# Reading a Minibinder Interface on Bacterial 8-oxo-dGTP Diphosphatase

Target sequence: MKKIRVVAAVIRAVNNENKPVIFATQRGYGEFKGGWEFPGGKIESGETPQQALKREIMEELDTEIAVGELIDTIEYDYPDFHLSMDCFWCEVIHGELILKEAEDAKWLTKEHLADVKWLPADVTLIEKIGEALYETKDSK

Starting binder sequence: MNEVSKEEVRKLYRLAARKLKEYGFTIVKMPSDKKIKKAFKEEGEVEITRKNPKGIVEVRFYRKNGKLVVEVRRIQ

Structure prediction before any mutation:
Amino acid sequence: MKKIRVVAAVIRAVNNENKPVIFATQRGYGEFKGGWEFPGGKIESGETPQQALKREIMEELDTEIAVGELIDTIEYDYPDFHLSMDCFWCEVIHGELILKEAEDAKWLTKEHLADVKWLPADVTLIEKIGEALYETKDSK
Amino acid sequence: MNEVSKEEVRKLYRLAARKLKEYGFTIVKMPSDKKIKKAFKEEGEVEITRKNPKGIVEVRFYRKNGKLVVEVRRIQ
Repeated sequence: MKKIRVVAAVIRAVNNENKPVIFATQRGYGEFKGGWEFPGGKIESGETPQQALKREIMEELDTEIAVGELIDTIEYDYPDFHLSMDCFWCEVIHGELILKEAEDAKWLTKEHLADVKWLPADVTLIEKIGEALYETKDSK
Repeated sequence: MNEVSKEEVRKLYRLAARKLKEYGFTIVKMPSDKKIKKAFKEEGEVEITRKNPKGIVEVRFYRKNGKLVVEVRRIQ
């Protein structure tokens, strides 16, 4: 079975109500058009996962991010290939998260994670993120 | 002269994003770098329109006096 290695950025921030939020994007075309996911893409030859993620976010969102800790690696079987997705906590260093490809985006609180229709691979990650978002301790 | 760097495009993205936020857009959508660079090279323009409850705003990237410029304006 063909295997595809990808990275995803779970970009977090605090909104105007001091609530933790994450940034989700909606696909604008392709097989999963209209589905919601975390931004990212394929790891290319010679890249670390962190390098791939910084490159993808700059290309897709014109934004420089800090790549933090690995949240999880999601393994998912599609009919024609196996997806292995490394998911990282990220924060914005510089940039406005400008949509250059995605159809739409949302900042979501824990209570609103279900407001969008997630792609199949992302569903498992959402449960873990929901539990983690309200842990108040920062690792410095 | 017929090329514009990623940094030049990035500066204008940031300017346009701030203007769109002033017009009430929480999420900012722009033409891709590739489309902007092509328009600059060919002395054309690329534009998008954004609609919210307050109206319609146009974002245009084009070449003026050899430099890439962006205009953000309400058109409705």

The site on this 8-oxo-dGTP diphosphatase follows a loop from Glu96 into a strand that includes Glu103 and Ala105, with Asp62 on a neighboring loop. The target's hydrophobic Ile98 and Leu99 lie between its acidic Glu96 and basic Lys100. The 76-residue binder meets this surface mainly with helix 1 and the following loop.

All structures and effects on binding here come from a prediction model, so they are plausible estimates rather than measurements. Each variant is made from, and compared with, the best design so far, called the incumbent.

## The binder's periphery

What does K54N do in one of the binder's loops?

It is predicted to be harmful. Lys54 has no steady contact with the target, yet the Asn54 variant cannot be placed with confidence. A positive charge is lost, but the contacts do not explain the result.

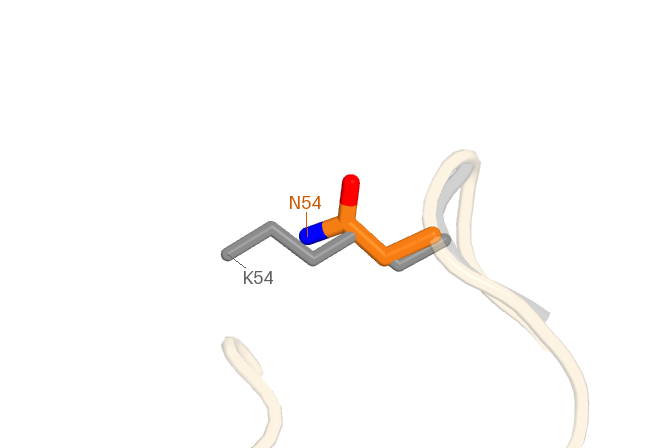
K54N overlaid on the incumbent's pose, with the old side chain gray and the new one orange; target residues, blue in close-ups, are too distant to appear. These views use one predicted model apiece and draw its polar contacts as dashes; the text follows the consensus of the predictions, so the two can differ.

How does K67R, in binder strand 3, compare?

Predicted affinity is about the same, and the incumbent stays. Neither lysine nor arginine steadily touches the target here, and the positive charge is preserved.

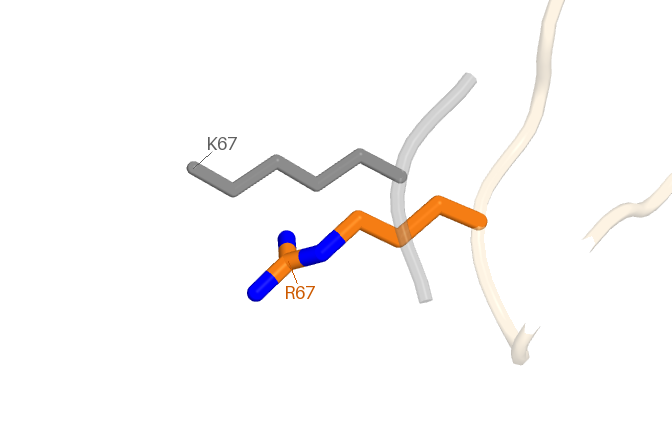
K67R, with no target residue near enough to show.

## Helix 1 and the contact loop

What follows from R10A in binder helix 1?

Predicted affinity decreases. Arg10 rests against the target's Asp62, whereas the alanine variant has no reliable placement. Alanine probably lacks the reach and charge that suit this acidic neighbor.

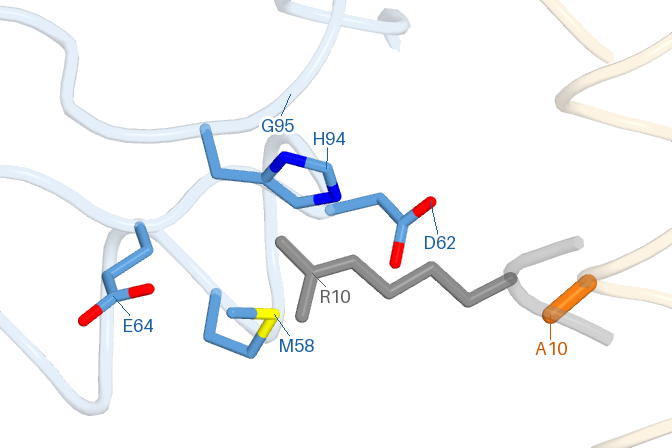
R10A beside target Met58, Asp62, Glu64 and His94.

How do the binder loop mutations I27L and S32D fare together?

The pair is inferior by the score. Ile27 packs against target Leu99 and Ala105, while Ser32 only grazes target Lys100. Leucine changes the side chain's branching and aspartate adds a negative charge, but the new complex is too uncertain to reveal contacts, and neither mutation can be blamed alone.

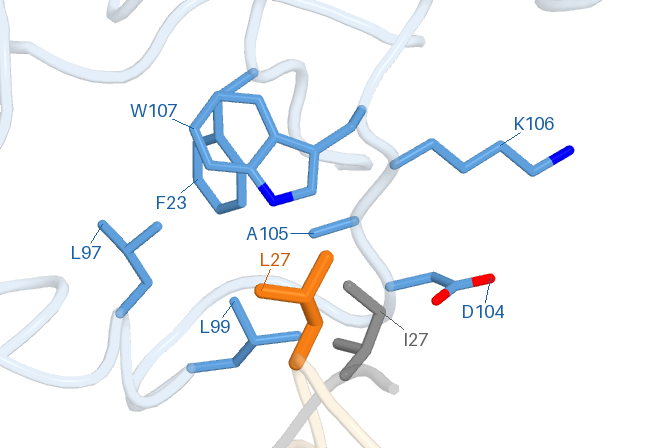
I27L among target residues including Leu99, Ala105 and Trp107.

What happens when S5T accompanies K29S, both in binder loops?

This combination is predicted to be harmful, leaving the binding mode unresolved. Ser5 has no steady target partner, but Lys29 lies against target Leu99 and forms a salt bridge with Glu103. Short, neutral serine cannot reproduce that bridge, a plausible cause, although S5T may contribute.

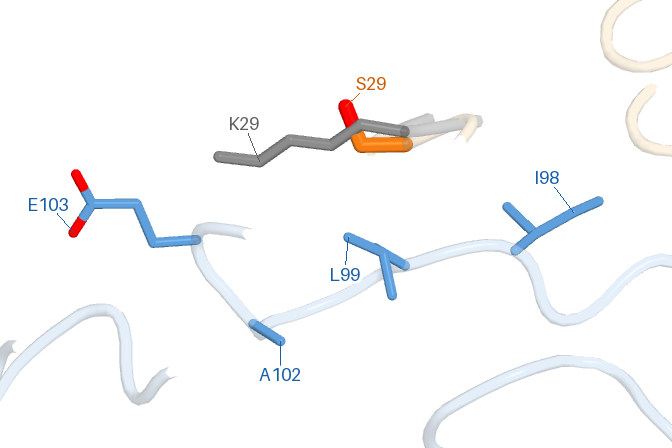
K29S near target Ile98, Leu99, Ala102 and Glu103.

What comes of pairing Y13I in helix 1 with V28S in the contact loop?

Predicted affinity falls, and no dependable arrangement emerges. In the incumbent, Tyr13 touches target Asp62, Ile98 and Lys100. Binder Val28 also leans on Ile98, while its backbone hydrogen-bonds to that of target Leu99. Both replacements are smaller and serine is polar, so together they may cover Ile98 less well.

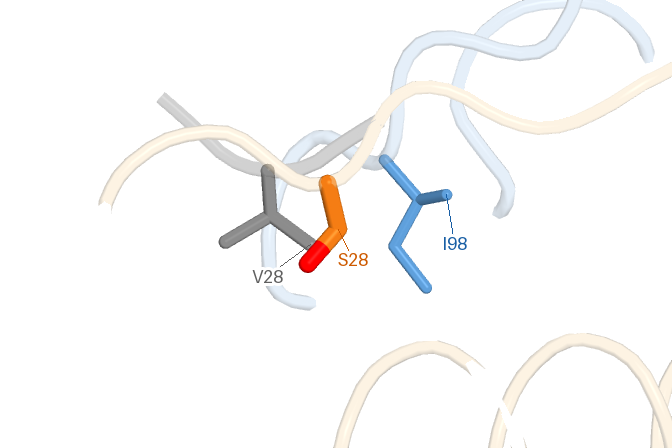
V28S next to target Ile98.

How does helix 1 respond to A17Y?

By the score, the variant is inferior. Binder Ala17 sits against target Glu96 and Ile98, where a tyrosine ring may be too bulky. Crowding remains an inference, since the variant's position on the target is uncertain.

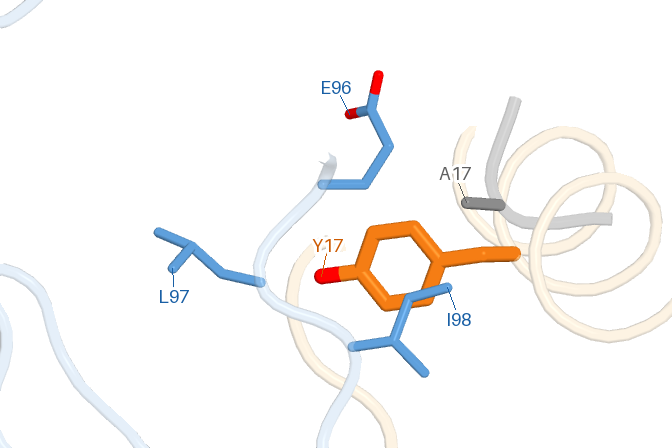
A17Y facing target Glu96, Leu97 and Ile98.

What is the effect of R10H in the same helix?

Histidine is predicted to be harmful, and the model cannot settle the binder on the target. Like alanine, histidine is shorter than arginine, and it is mostly uncharged. Both results suggest that a long, positive side chain suits the approach to target Asp62.

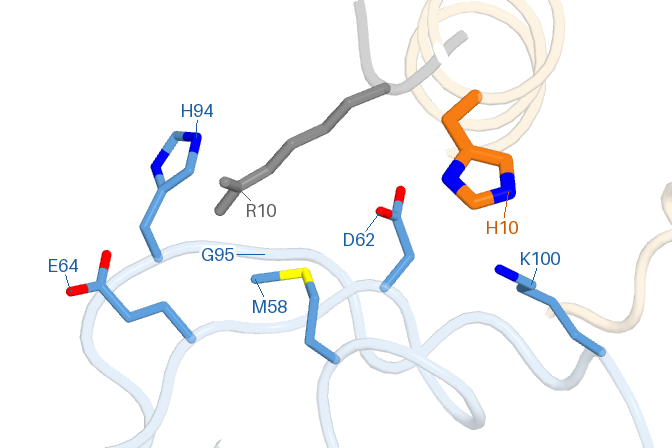
R10H with nearby target residues including Asp62, Glu64 and Lys100.

Farther along helix 1, what does K21N do?

It lowers predicted affinity. Binder Lys21 forms a salt bridge with target Glu96. Asparagine can make hydrogen bonds but has no charge to pair with the glutamate, which may be why no convincing complex appears.

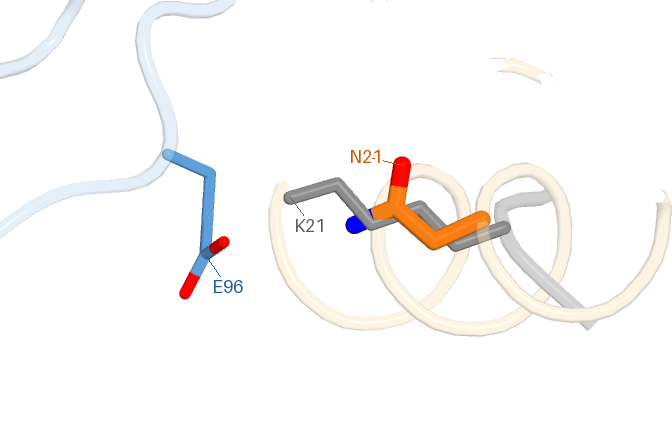
K21N opposite target Glu96.

And how does K21T fare at that position?

Threonine is also inferior by the score, with no trustworthy placement. The shared outcome of these short, neutral replacements points to the value of lysine's bridge to target Glu96. The starting design remains the incumbent.

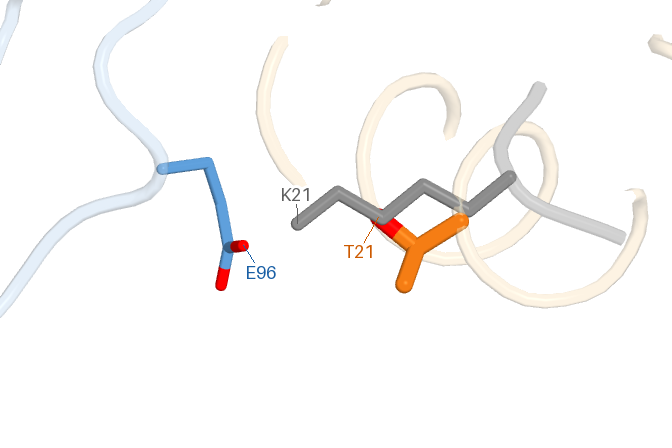
K21T opposite target Glu96.

## Helix 2

What does the charge reversal E43K do in binder helix 2?

Predicted affinity increases, and the variant becomes the incumbent. Neither Glu43 nor Lys43 holds a steady target contact, so direct interactions do not explain the gain. A more positive binder might suit the site's acidic residues, but that is conjecture.

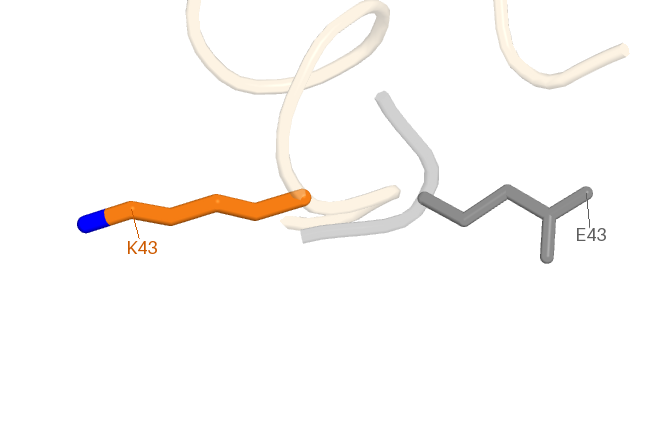
E43K with the earlier binder overlaid on the new pose and no target residue in range.

## The surface around target Glu96 and Ile98

What results from V28F in the contact loop?

The variant is far superior by the score, and Phe28 is carried forward with Lys43. Val28 lay against target Ile98, whereas Phe28 lies against Glu96 and keeps the backbone hydrogen bond to Leu99. The larger ring may fit well along the glutamate's nonpolar stem. The gain comes even though binder Arg10 loses packing with target Met58, and binder Ala17 with Ile98.

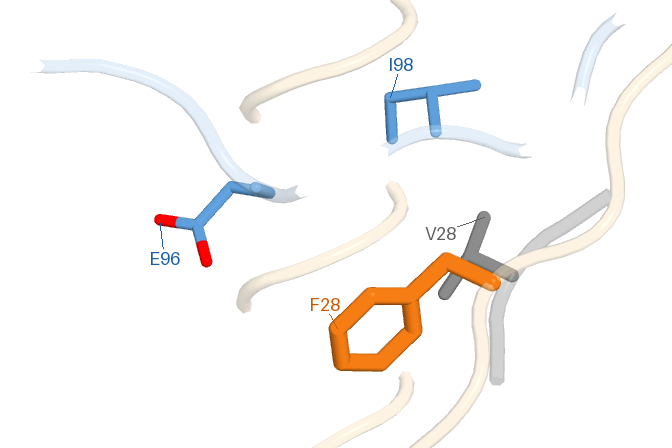
V28F beside target Glu96 and Ile98.

How does Y13M in helix 1 combine with S32W in the loop?

Predicted affinity drops sharply. Methionine replaces the ring that touched target Asp62, Ile98 and Lys100, and tryptophan adds bulk where serine only brushed Lys100. Lost packing or crowding could be responsible, but the variant has no reliable geometry and the mutations are not separated.

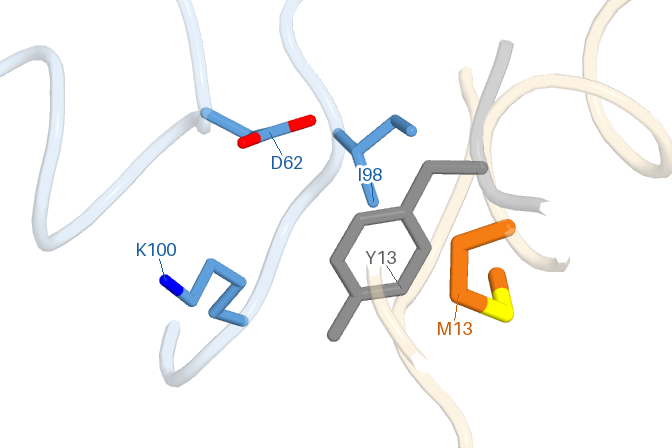
Y13M near target Asp62, Ile98 and Lys100.

What about F28H in the loop together with K37M in helix 2?

The pair is predicted to be very harmful, and where it would sit is unclear. Binder Phe28 contacts target Glu96, while Lys37 has no steady partner. Histidine's smaller, more polar ring may pack less well, although the charge removed by K37M could also matter.

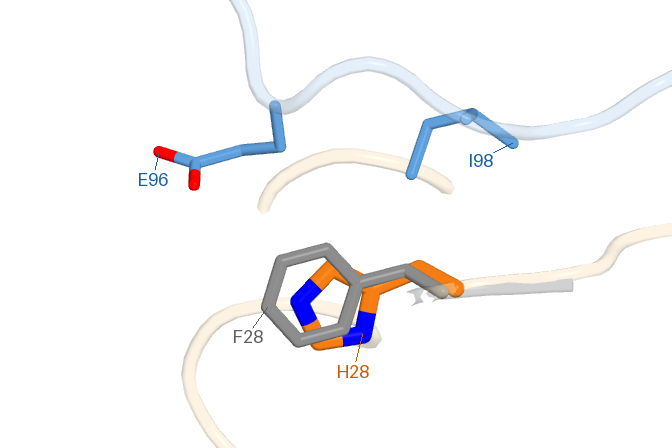
F28H beside target Glu96 and Ile98.

Where does Y13D in helix 1, with I27V in the loop, leave the design?

Together they are predicted to be helpful, and both enter the incumbent. Asp13 gives up tyrosine's contact with target Asp62, still touches Ile98 and Lys100, and adds a salt bridge to Lys100. The smaller Val27 retains target Ala105 but no longer reaches Leu99.

Nearby, binder Arg14 takes over a salt bridge to target Asp62 from binder Arg10, which now rests against Asp62 and comes close to the like-charged Lys100. Better charge pairing overall may explain the gain, but neither mutation is tested alone.

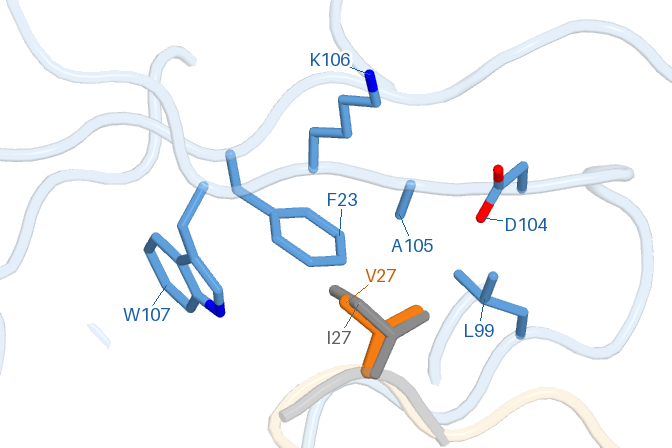
I27V among target residues including Leu99, Ala105 and Trp107.

What is the joint effect of K21H in helix 1 and K29S in the loop?

This variant is far inferior by the score. His21 loses the salt bridge to target Glu96 and finds no steady replacement. Ser29 still touches target Leu99, but the bridge to Glu103 and the hydrogen bonds to the backbone of Ala102 and Glu103 disappear. Binder Arg10 regains its bridge to target Asp62, and binder Phe28 picks up Ile98, apparently without compensating. The lost charge pairs are the likely cause, though their shares are unknown.

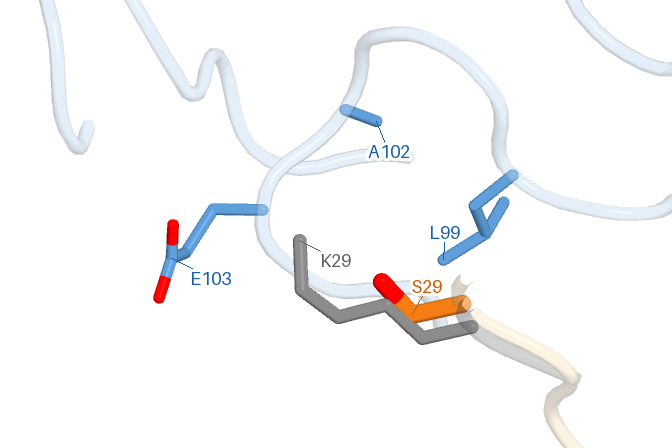
K29S near target Leu99, Ala102 and Glu103.

## The whole interface

The best design carries Y13D, I27V, V28F and E43K. It is far superior to the start by the score, and its interface is predicted with confidence.

Its sequence is: MNEVSKEEVRKLDRLAARKLKEYGFTVFKMPSDKKIKKAFKEKGEVEITRKNPKGIVEVRFYRKNGKLVVEVRRIQ

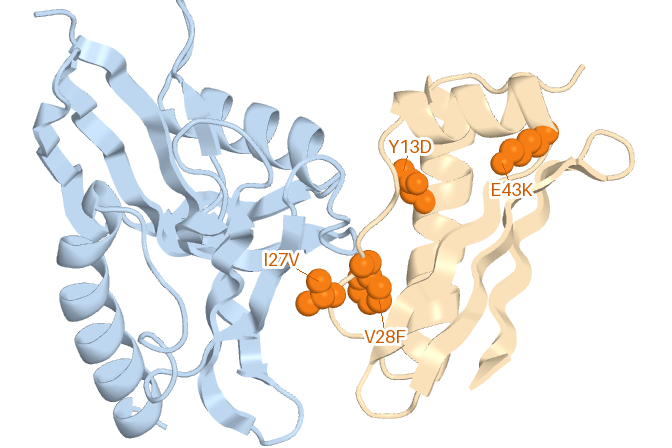
The final complex, with the target pale blue, the binder pale orange and side chains that differ from the start as orange spheres.

The predictions favor a binder loop whose backbone, at Phe28 and Met30, hydrogen-bonds to the backbone of target Leu99. Phenylalanine is the preferred side chain tried at 28, with a branched hydrophobe at 27 against target Ala105 and a small residue at 17 against Glu96 and Ile98.

Around this core, they favor complementary charges: binder Lys21 for target Glu96, Lys29 for Glu103, Arg10 and Arg14 near Asp62, and Asp13 and Asp33 for Lys100. Asp13 is supported only alongside Val27, and Arg14, Met30 and Asp33 only by their modelled contacts. Lysine is also preferred at 43, away from the interface.

The predictions argue against short, neutral replacements at binder positions 10 and 21, a bulky ring at 17 and asparagine at 54. Less certainly, because the evidence comes from paired mutations, they also disfavor serine at 29 and polar residues at 28.